# Substitutions in a minibinder against a DUF7668 protein

The target is a DUF7668 domain-containing protein from Gammaproteobacteria.

Target sequence: MNSEIKLLLKNLVLLIVGSRYAEIVNRGENGRLSASEMEDAINDYPGVITIPPDTAYDTAYVYDIYDNNTEARKIEFDLWYDDEVSDLTLSVDVHKDEKGDFVITIDDIHVL

Starting binder sequence: SEREAFEDLMDEIERLIYLLRRRGMPPEMARQKVKFKERKLASLSPEHQAIARRKIEELLRAIREAEEEEARR

Structure prediction before any mutation:
């Protein structure tokens, strides 16, 4: 995984773990989910969300959304509860903006 | 309720099969999720367990098919 993309993903996950959903919205990273939808997805899952170990980010699954666009990626990252990996998955889209900077947005938070 | 848990589990498994077959989900990702689906069986009635076990077998088949496709590349 590209180091810039890994940093974006890690920062987003840390905001989620810290319950800073309004900040995710203010950064424009919430995608199609509202702050309350993110909060509900996290709080409805049993246990306590915890900070993943750094190595978890190296196991995130990255794949193309459209088969032909290497500038857009989907990343699936399993969130951690009670210091263990869960089946609650953060799905994000990553693309480059007009300046060539990577932008991350949430697609869904769901049991996968 | 037990019925809701069963329906949710069936939906989760069907989504994984769909993603594997139609959307290119990596089979290793799907394989990691099997343990969570198996853990959810214990709370189900015996009848629902039998149905969900057959669906998990279908998921394992879809995973193996995707792994074989990767190996041919």
């Amino acid at each position: 995984m590209n180091s810039e993309i890994k940093l974006l993903l890690k920062n987003l996950v840390l905001l989620i773990v810290g319950s800073r959903y309004a900040e995710i919205v203010n950064r424009g990273e919430n995608g199609r989910l509202s702050a309350s939808e993110m909060e509900d997805a996290i709080n409805d899952y049993p246990g306590v969300i915890t900070i993943p170990p750094d190595t978890a980010y190296d196991t995130a699954y990255v794949y193309d959304i459209y088969d032909n666009n290497t500038e857009a990626r989907k990343i699936e990252f399993d969130l951690w509860y009670d210091d263990e990996v869960s089946d609650l998955t953060l799905s994000v889209d990553v693309h480059k903006d007009e300046k060539g900077d990577f932008v991350i947005t949430i697609d869904d938070i769901h049991v996968l | 309720s037990e019925r809701e848990a069963f329906e949710d589990l069936m939906d989760e498994i069907e989504r994984l099969i769909y993603l594997l077959r139609r959307r290119g989900m990596p089979p290793e990702m799907a394989r990691q999720k099997v343990k969570f689906k198996e853990r959810k069986l214990a709370s189900l009635s015996p009848e629902h367990q039998a149905i969900a076990r057959r669906k998990i077998e279908e998921l394992l088949r879809a995973i193996r098919e995707a792994e074989e496709e990767e190996a041919r590349r």

Every structure and every change in binding described here is a computed prediction, not a measurement.

## 1. K37E

If K37E is introduced, the predicted verdict for binding is severe impairment. In the parent, here the starting binder, K37 on helix 2 forms a salt bridge with target D87 and hydrogen-bonds to the backbone of target L112. The mutant cannot be placed reliably on the target. Glutamate probably fails because it brings negative charge toward D87 and cannot donate the hydrogen bond.

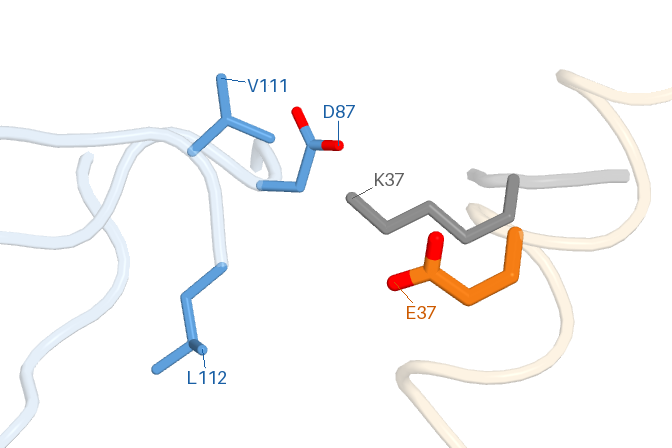
K37E near target D87, V111 and L112, with the old side chain gray, the new one orange and the target's residues blue. The close-ups each come from a single predicted structure, whose polar contacts are dashed; the discussion ignores those that don't recur across predictions.

## 2. M25Q and K37R

Together, M25Q and K37R are predicted to strongly disfavor binding. The parent's M25, in the loop between helices 1 and 2, rests against target L112. Glutamine makes that position polar, while arginine keeps the charge at 37 but changes its shape. No dependable binding arrangement emerges, and neither substitution can be blamed alone.

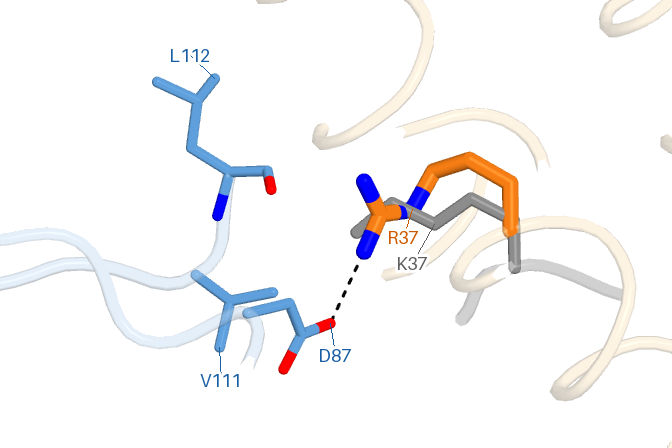
K37R near target D87, V111 and L112.

## 3. K33M

With K33M, predicted binding weakens sharply. K33 on helix 2 forms a salt bridge with target D78, hydrogen-bonds to T89 and lies against L112. Methionine touches D87 and L112 but loses the polar bonds, suggesting that this acidic patch needs a hydrogen-bonding partner.

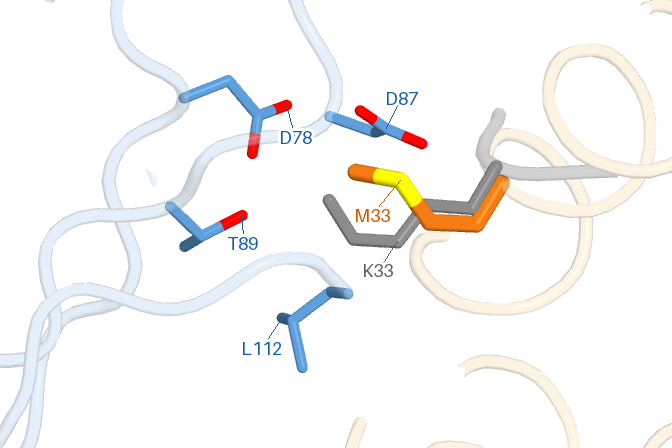
K33M among target D78, D87, T89 and L112.

## 4. M29R and K40M

If M29R and K40M are introduced, the expected result is impairment. Both sit on helix 2. M29 lies against target Y61 and E76; arginine keeps the Y61 contact, adds a salt bridge with D78 and hydrogen-bonds to the backbone of T59 and E76. Meanwhile, position 40 loses its salt bridge with target D87, and methionine finds no lasting partner. The new bonds apparently fail to cover the costs, though the pairing hides each substitution's share.

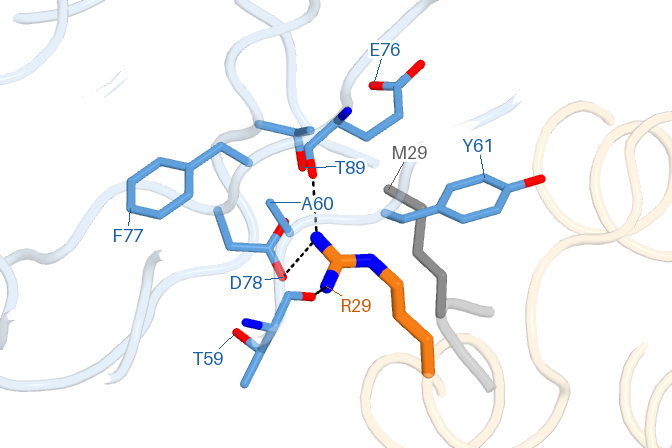
M29R near target T59, Y61, E76 and D78.

## 5. R15E and K40R

R15E and K40R, both in the binding region, are predicted to favor binding. Position 15 on helix 1 touches target L112 before and after. At 40, the salt bridge with target D87 gives way to only glancing contact with D87 and V111. These contacts do not explain the gain. Both substitutions are carried into the new parent.

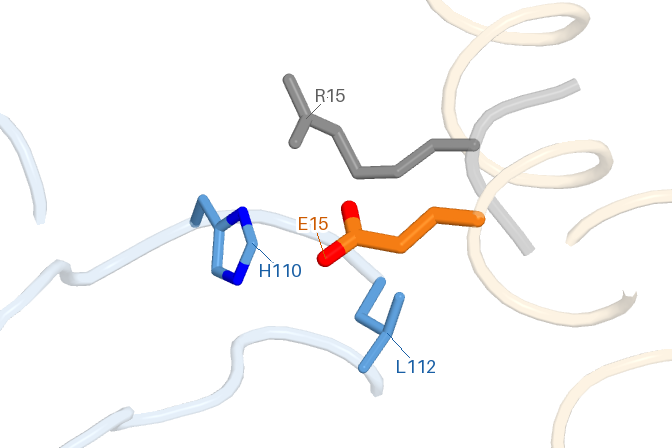
R15E beside target H110 and L112.

## 6. R23Q

With R23Q, modelled binding weakens. In the current parent, R23 on helix 1 lies against target Y63 and makes a backbone hydrogen bond with Y61. Glutamine keeps only the Y63 contact. Binder M25 also loses its backbone hydrogen bond with Y61, although M29 gains contact with target E76. The smaller side chain may support this end of the helix less well against the target's strand.

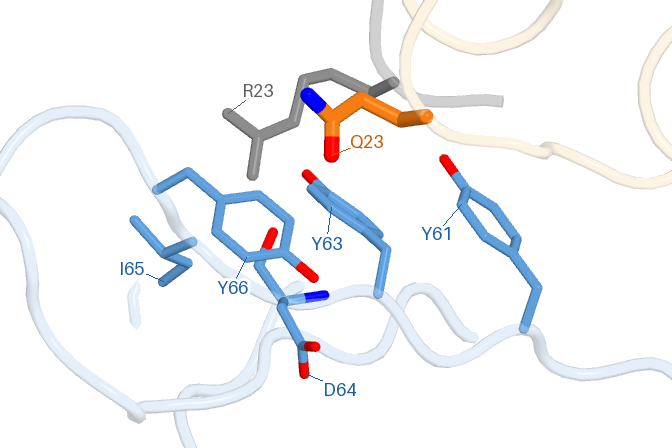
R23Q near target Y61, Y63 and D64.

## 7. E12Q and K33H

If E12Q and K33H are introduced, the predicted verdict is improvement. E12 on helix 1 touches target V111 but sits close to the like-charged D87. Glutamine removes that charge and contacts both V111 and L112. H33 replaces lysine's salt bridge to target D78 with a hydrogen bond and gives up T89. It also fits against D78, D87 and L112 and hydrogen-bonds to the L112 backbone.

Elsewhere, binder E15 gains a hydrogen bond to target H110, and R40 forms a salt bridge with D87. Reduced repulsion and a well-fitting polar ring could both contribute. The pair is carried forward.

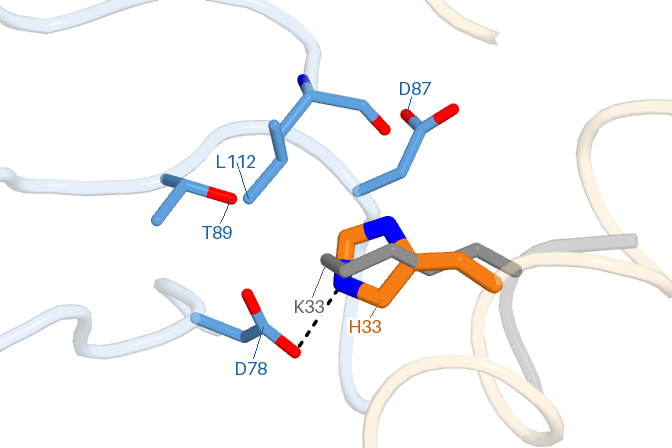
K33H among target D78, D87, T89 and L112.

## 8. L16F

L16F in helix 1 is predicted to strongly disfavor binding. Both leucine and phenylalanine touch target L112, but the mutant sits differently on the target. Binder E15 loses its hydrogen bond to H110, and E15 and L19 leave L112, while P26, E28 and M29 pick up contacts with target Y63, Y61 and L112, respectively. The ring is probably too bulky for the original fit.

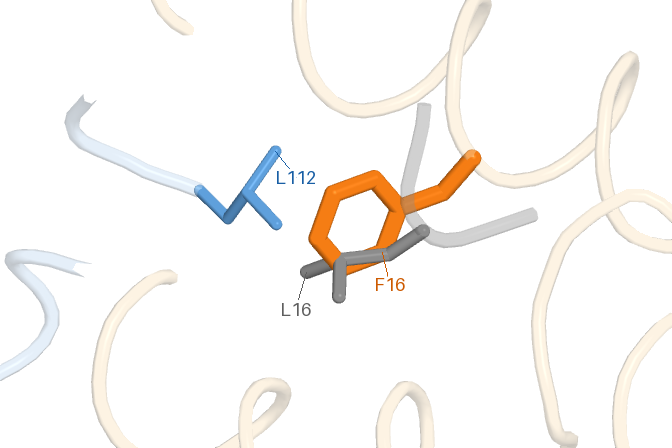
L16F beside target L112.

## 9. R23K and K37R

With R23K and K37R, predicted binding weakens greatly. Both preserve charge and their own contacts: K23 with target Y61 and Y63, R37 with D87 and the L112 backbone. The losses lie elsewhere, as binder Q12 leaves L112 and E15 loses its hydrogen bond to H110. K37R has now appeared in two poor mutants, which makes it suspect, but never alone.

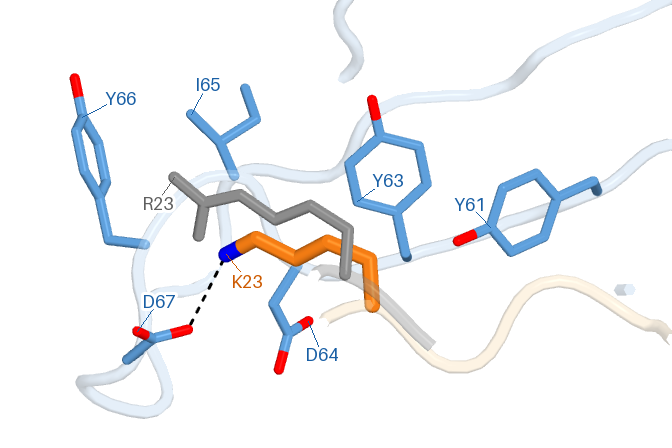
R23K near target Y61, Y63 and D64.

## 10. Q12D

If Q12D is introduced, a large impairment is predicted. Q12 lies against target V111 and L112, whereas the shorter aspartate only grazes V111. The hydrogen bond from binder E15 to H110 and the salt bridge from R40 to D87 both disappear. Shorter reach and renewed negative charge near target D87 are the likely causes.

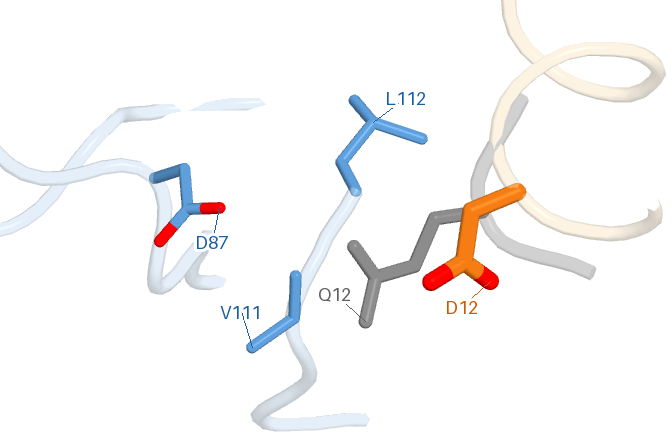
Q12D near target D87, V111 and L112.

## 11. R23Y

R23Y in the binding region is expected to favor binding. Like arginine, tyrosine lies against target Y63 and keeps the backbone hydrogen bond with Y61, so no new contact explains the gain. A broad aromatic ring may simply fit Y63 better than arginine or glutamine does. Y23 joins the parent.

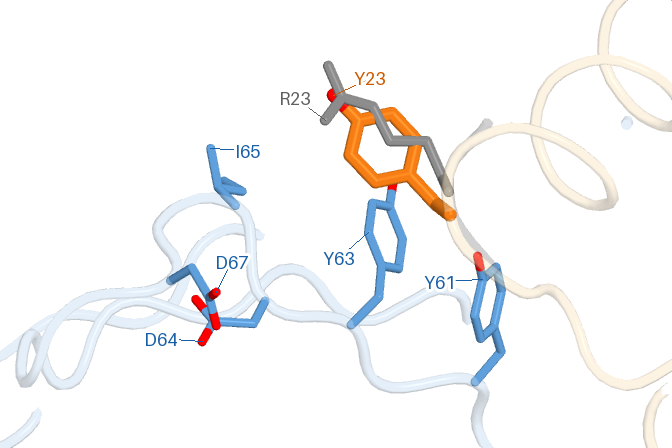
R23Y near target Y61, Y63 and D64.

## 12. E15G and L19F

With E15G and L19F, computed binding weakens sharply. Glycine gives up E15's hydrogen bond to target H110 and its packing with H110 and L112; it may also destabilize helix 1. On the same helix, L19 spans target Y61, Y63 and L112, but phenylalanine retains only L112.

Binder Y23 loses its hold on Y61 and Y63, and Q12 leaves L112. New contacts from P26, E28 and M29 apparently do not compensate. Either substitution, or both, could be responsible.

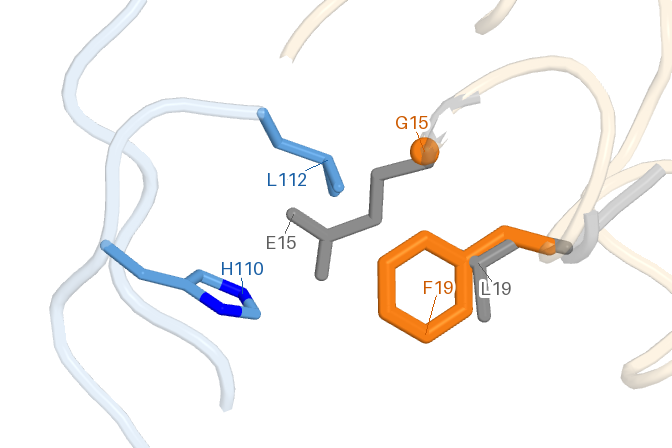
L19F and E15G near target H110 and L112, with the old binder laid onto the new pose.

## 13. M25F

If M25F is introduced, the predicted verdict is impairment. The parent's M25 now lies against target Y61 and makes a backbone hydrogen bond with it. Phenylalanine touches Y61, E76 and L112, but the backbone bond passes to binder G24, and L19 and M29 both lose Y61. The ring seems to gain its contacts at its neighbors' expense.

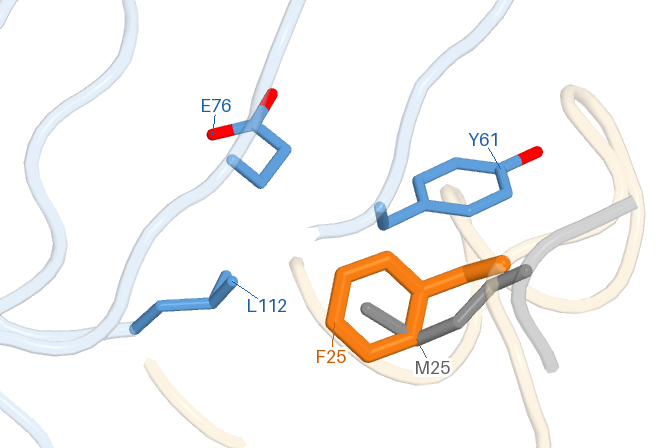
M25F among target Y61, E76 and L112.

## 14. Q12R and M29T

Q12R and M29T together are predicted to strongly disfavor binding. In the parent, Q12 touches target V111 and L112, and M29 touches Y61. The mutant has no trustworthy placement from which to read contacts. Arginine might crowd the first site, or threonine might fall short of the second, but this pair cannot distinguish the two.

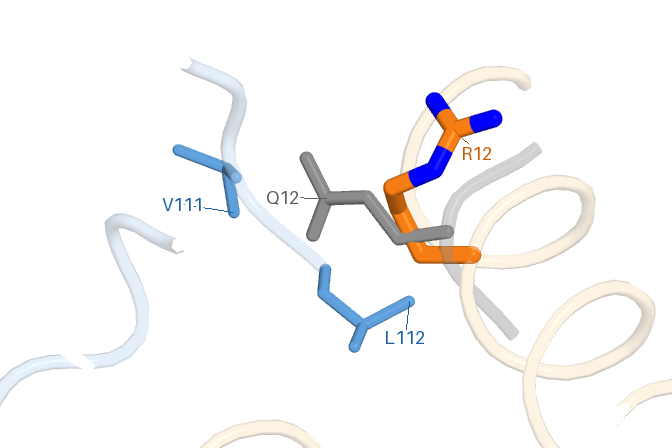
Q12R near target V111 and L112.

## 15. H33N

With H33N, modelled binding weakens greatly. Histidine hydrogen-bonds to target D78 and the L112 backbone while filling the space among D78, D87 and L112. Asparagine only brushes these residues. Binder Q12 also leaves L112, and E15 loses its hydrogen bond to H110. Taken with K33M, this suggests that position 33 needs both polarity and enough size to reach its partners.

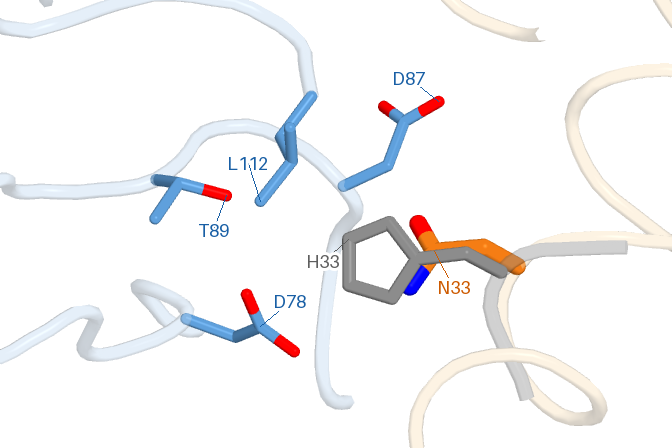
H33N among target D78, D87, T89 and L112.

## 16. M29R

If M29R is introduced alone, impairment is predicted. Arginine trades methionine's contact with target Y61 for salt bridges with E76 and D78, and binder M25 loses its backbone hydrogen bond with Y61. As in mutant 4, new charge pairing brings no overall gain. Exposed salt bridges must compete with water and may be worth less here than an undisturbed fit against Y61.

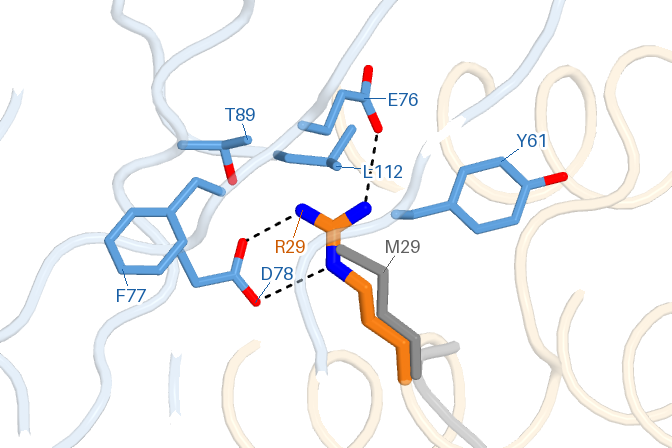
M29R near target Y61, E76 and D78.

## 17. R40N

R40N in helix 2 is predicted to strongly disfavor binding. R40 forms a salt bridge with target D87, which the short, neutral asparagine scarcely reaches. Together with the lost bridge in mutant 4, this suggests that position 40 needs a long, positive side chain.

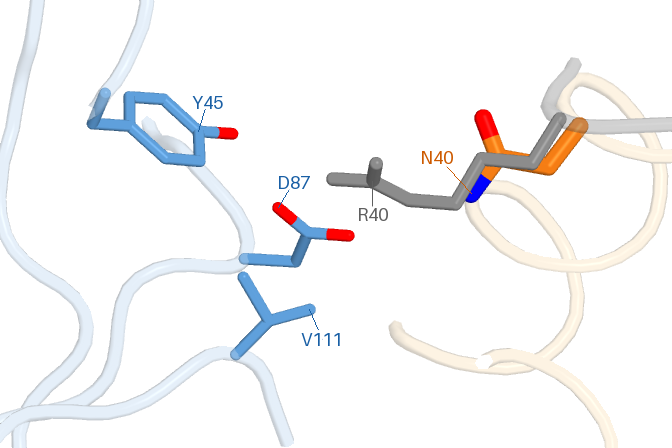
R40N near target Y45, D87 and V111.

## 18. L19F and Y23M

With L19F and Y23M, predicted binding weakens sharply. F19 again keeps target L112 but loses Y61 and Y63. M23 still touches Y63 but lacks the backbone hydrogen bond with Y61, and binder Q12 leaves L112. The repeated loss of tyrosine contacts points toward L19F, although it is never tested alone.

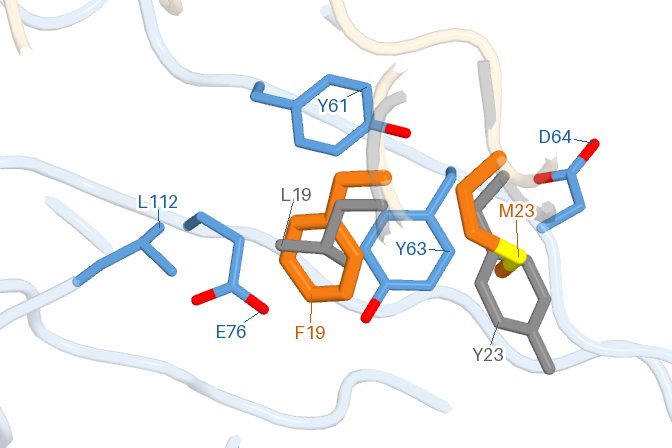
L19F and Y23M near target Y61, Y63 and L112.

## The resulting design

The best design is mutant 11, carrying E12Q, R15E, R23Y, K33H and K40R. It is predicted to bind far better than the starting binder, and its interface is modelled with confidence.

Final binder sequence: SEREAFEDLMDQIEELIYLLRRYGMPPEMARQHVKFKERRLASLSPEHQAIARRKIEELLRAIREAEEEEARR

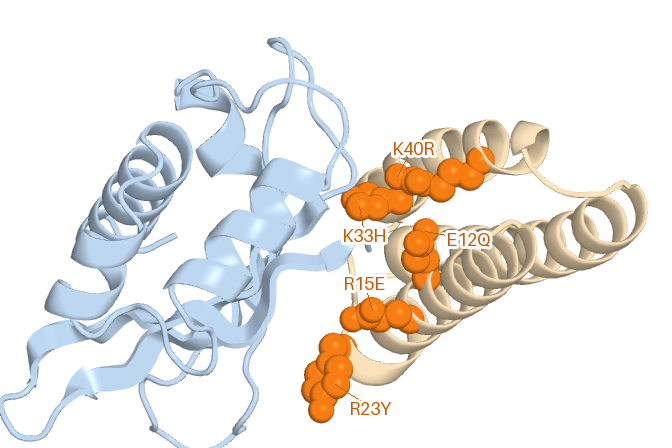
The whole final complex, with the target pale blue, the binder pale orange and the side chains that differ from the start as orange spheres.

## What this target wants from a binder

Around target H110, V111 and L112, the predictions favor neutral Q12, hydrogen-bonding E15 and leucine at binder position 16. Against target Y61 and Y63, they favor aromatic Y23, supported by L19, M25, P26 and M29.

The acidic patch at target D78 and D87 is best served in these models by histidine at binder position 33, which is both polar and large enough, and by positive K37 and R40. Binder Q32 hydrogen-bonds to D78, and F36 lies against S86 and D87, though neither is varied.

The predictions argue against negative charge at binder positions 12 and 37, short side chains at 33 and 40, and a nonpolar one at 33. They also discourage phenylalanine at 16, 25 and probably 19, and arginine at 29, where extra salt bridges come at the cost of the fit against target Y61.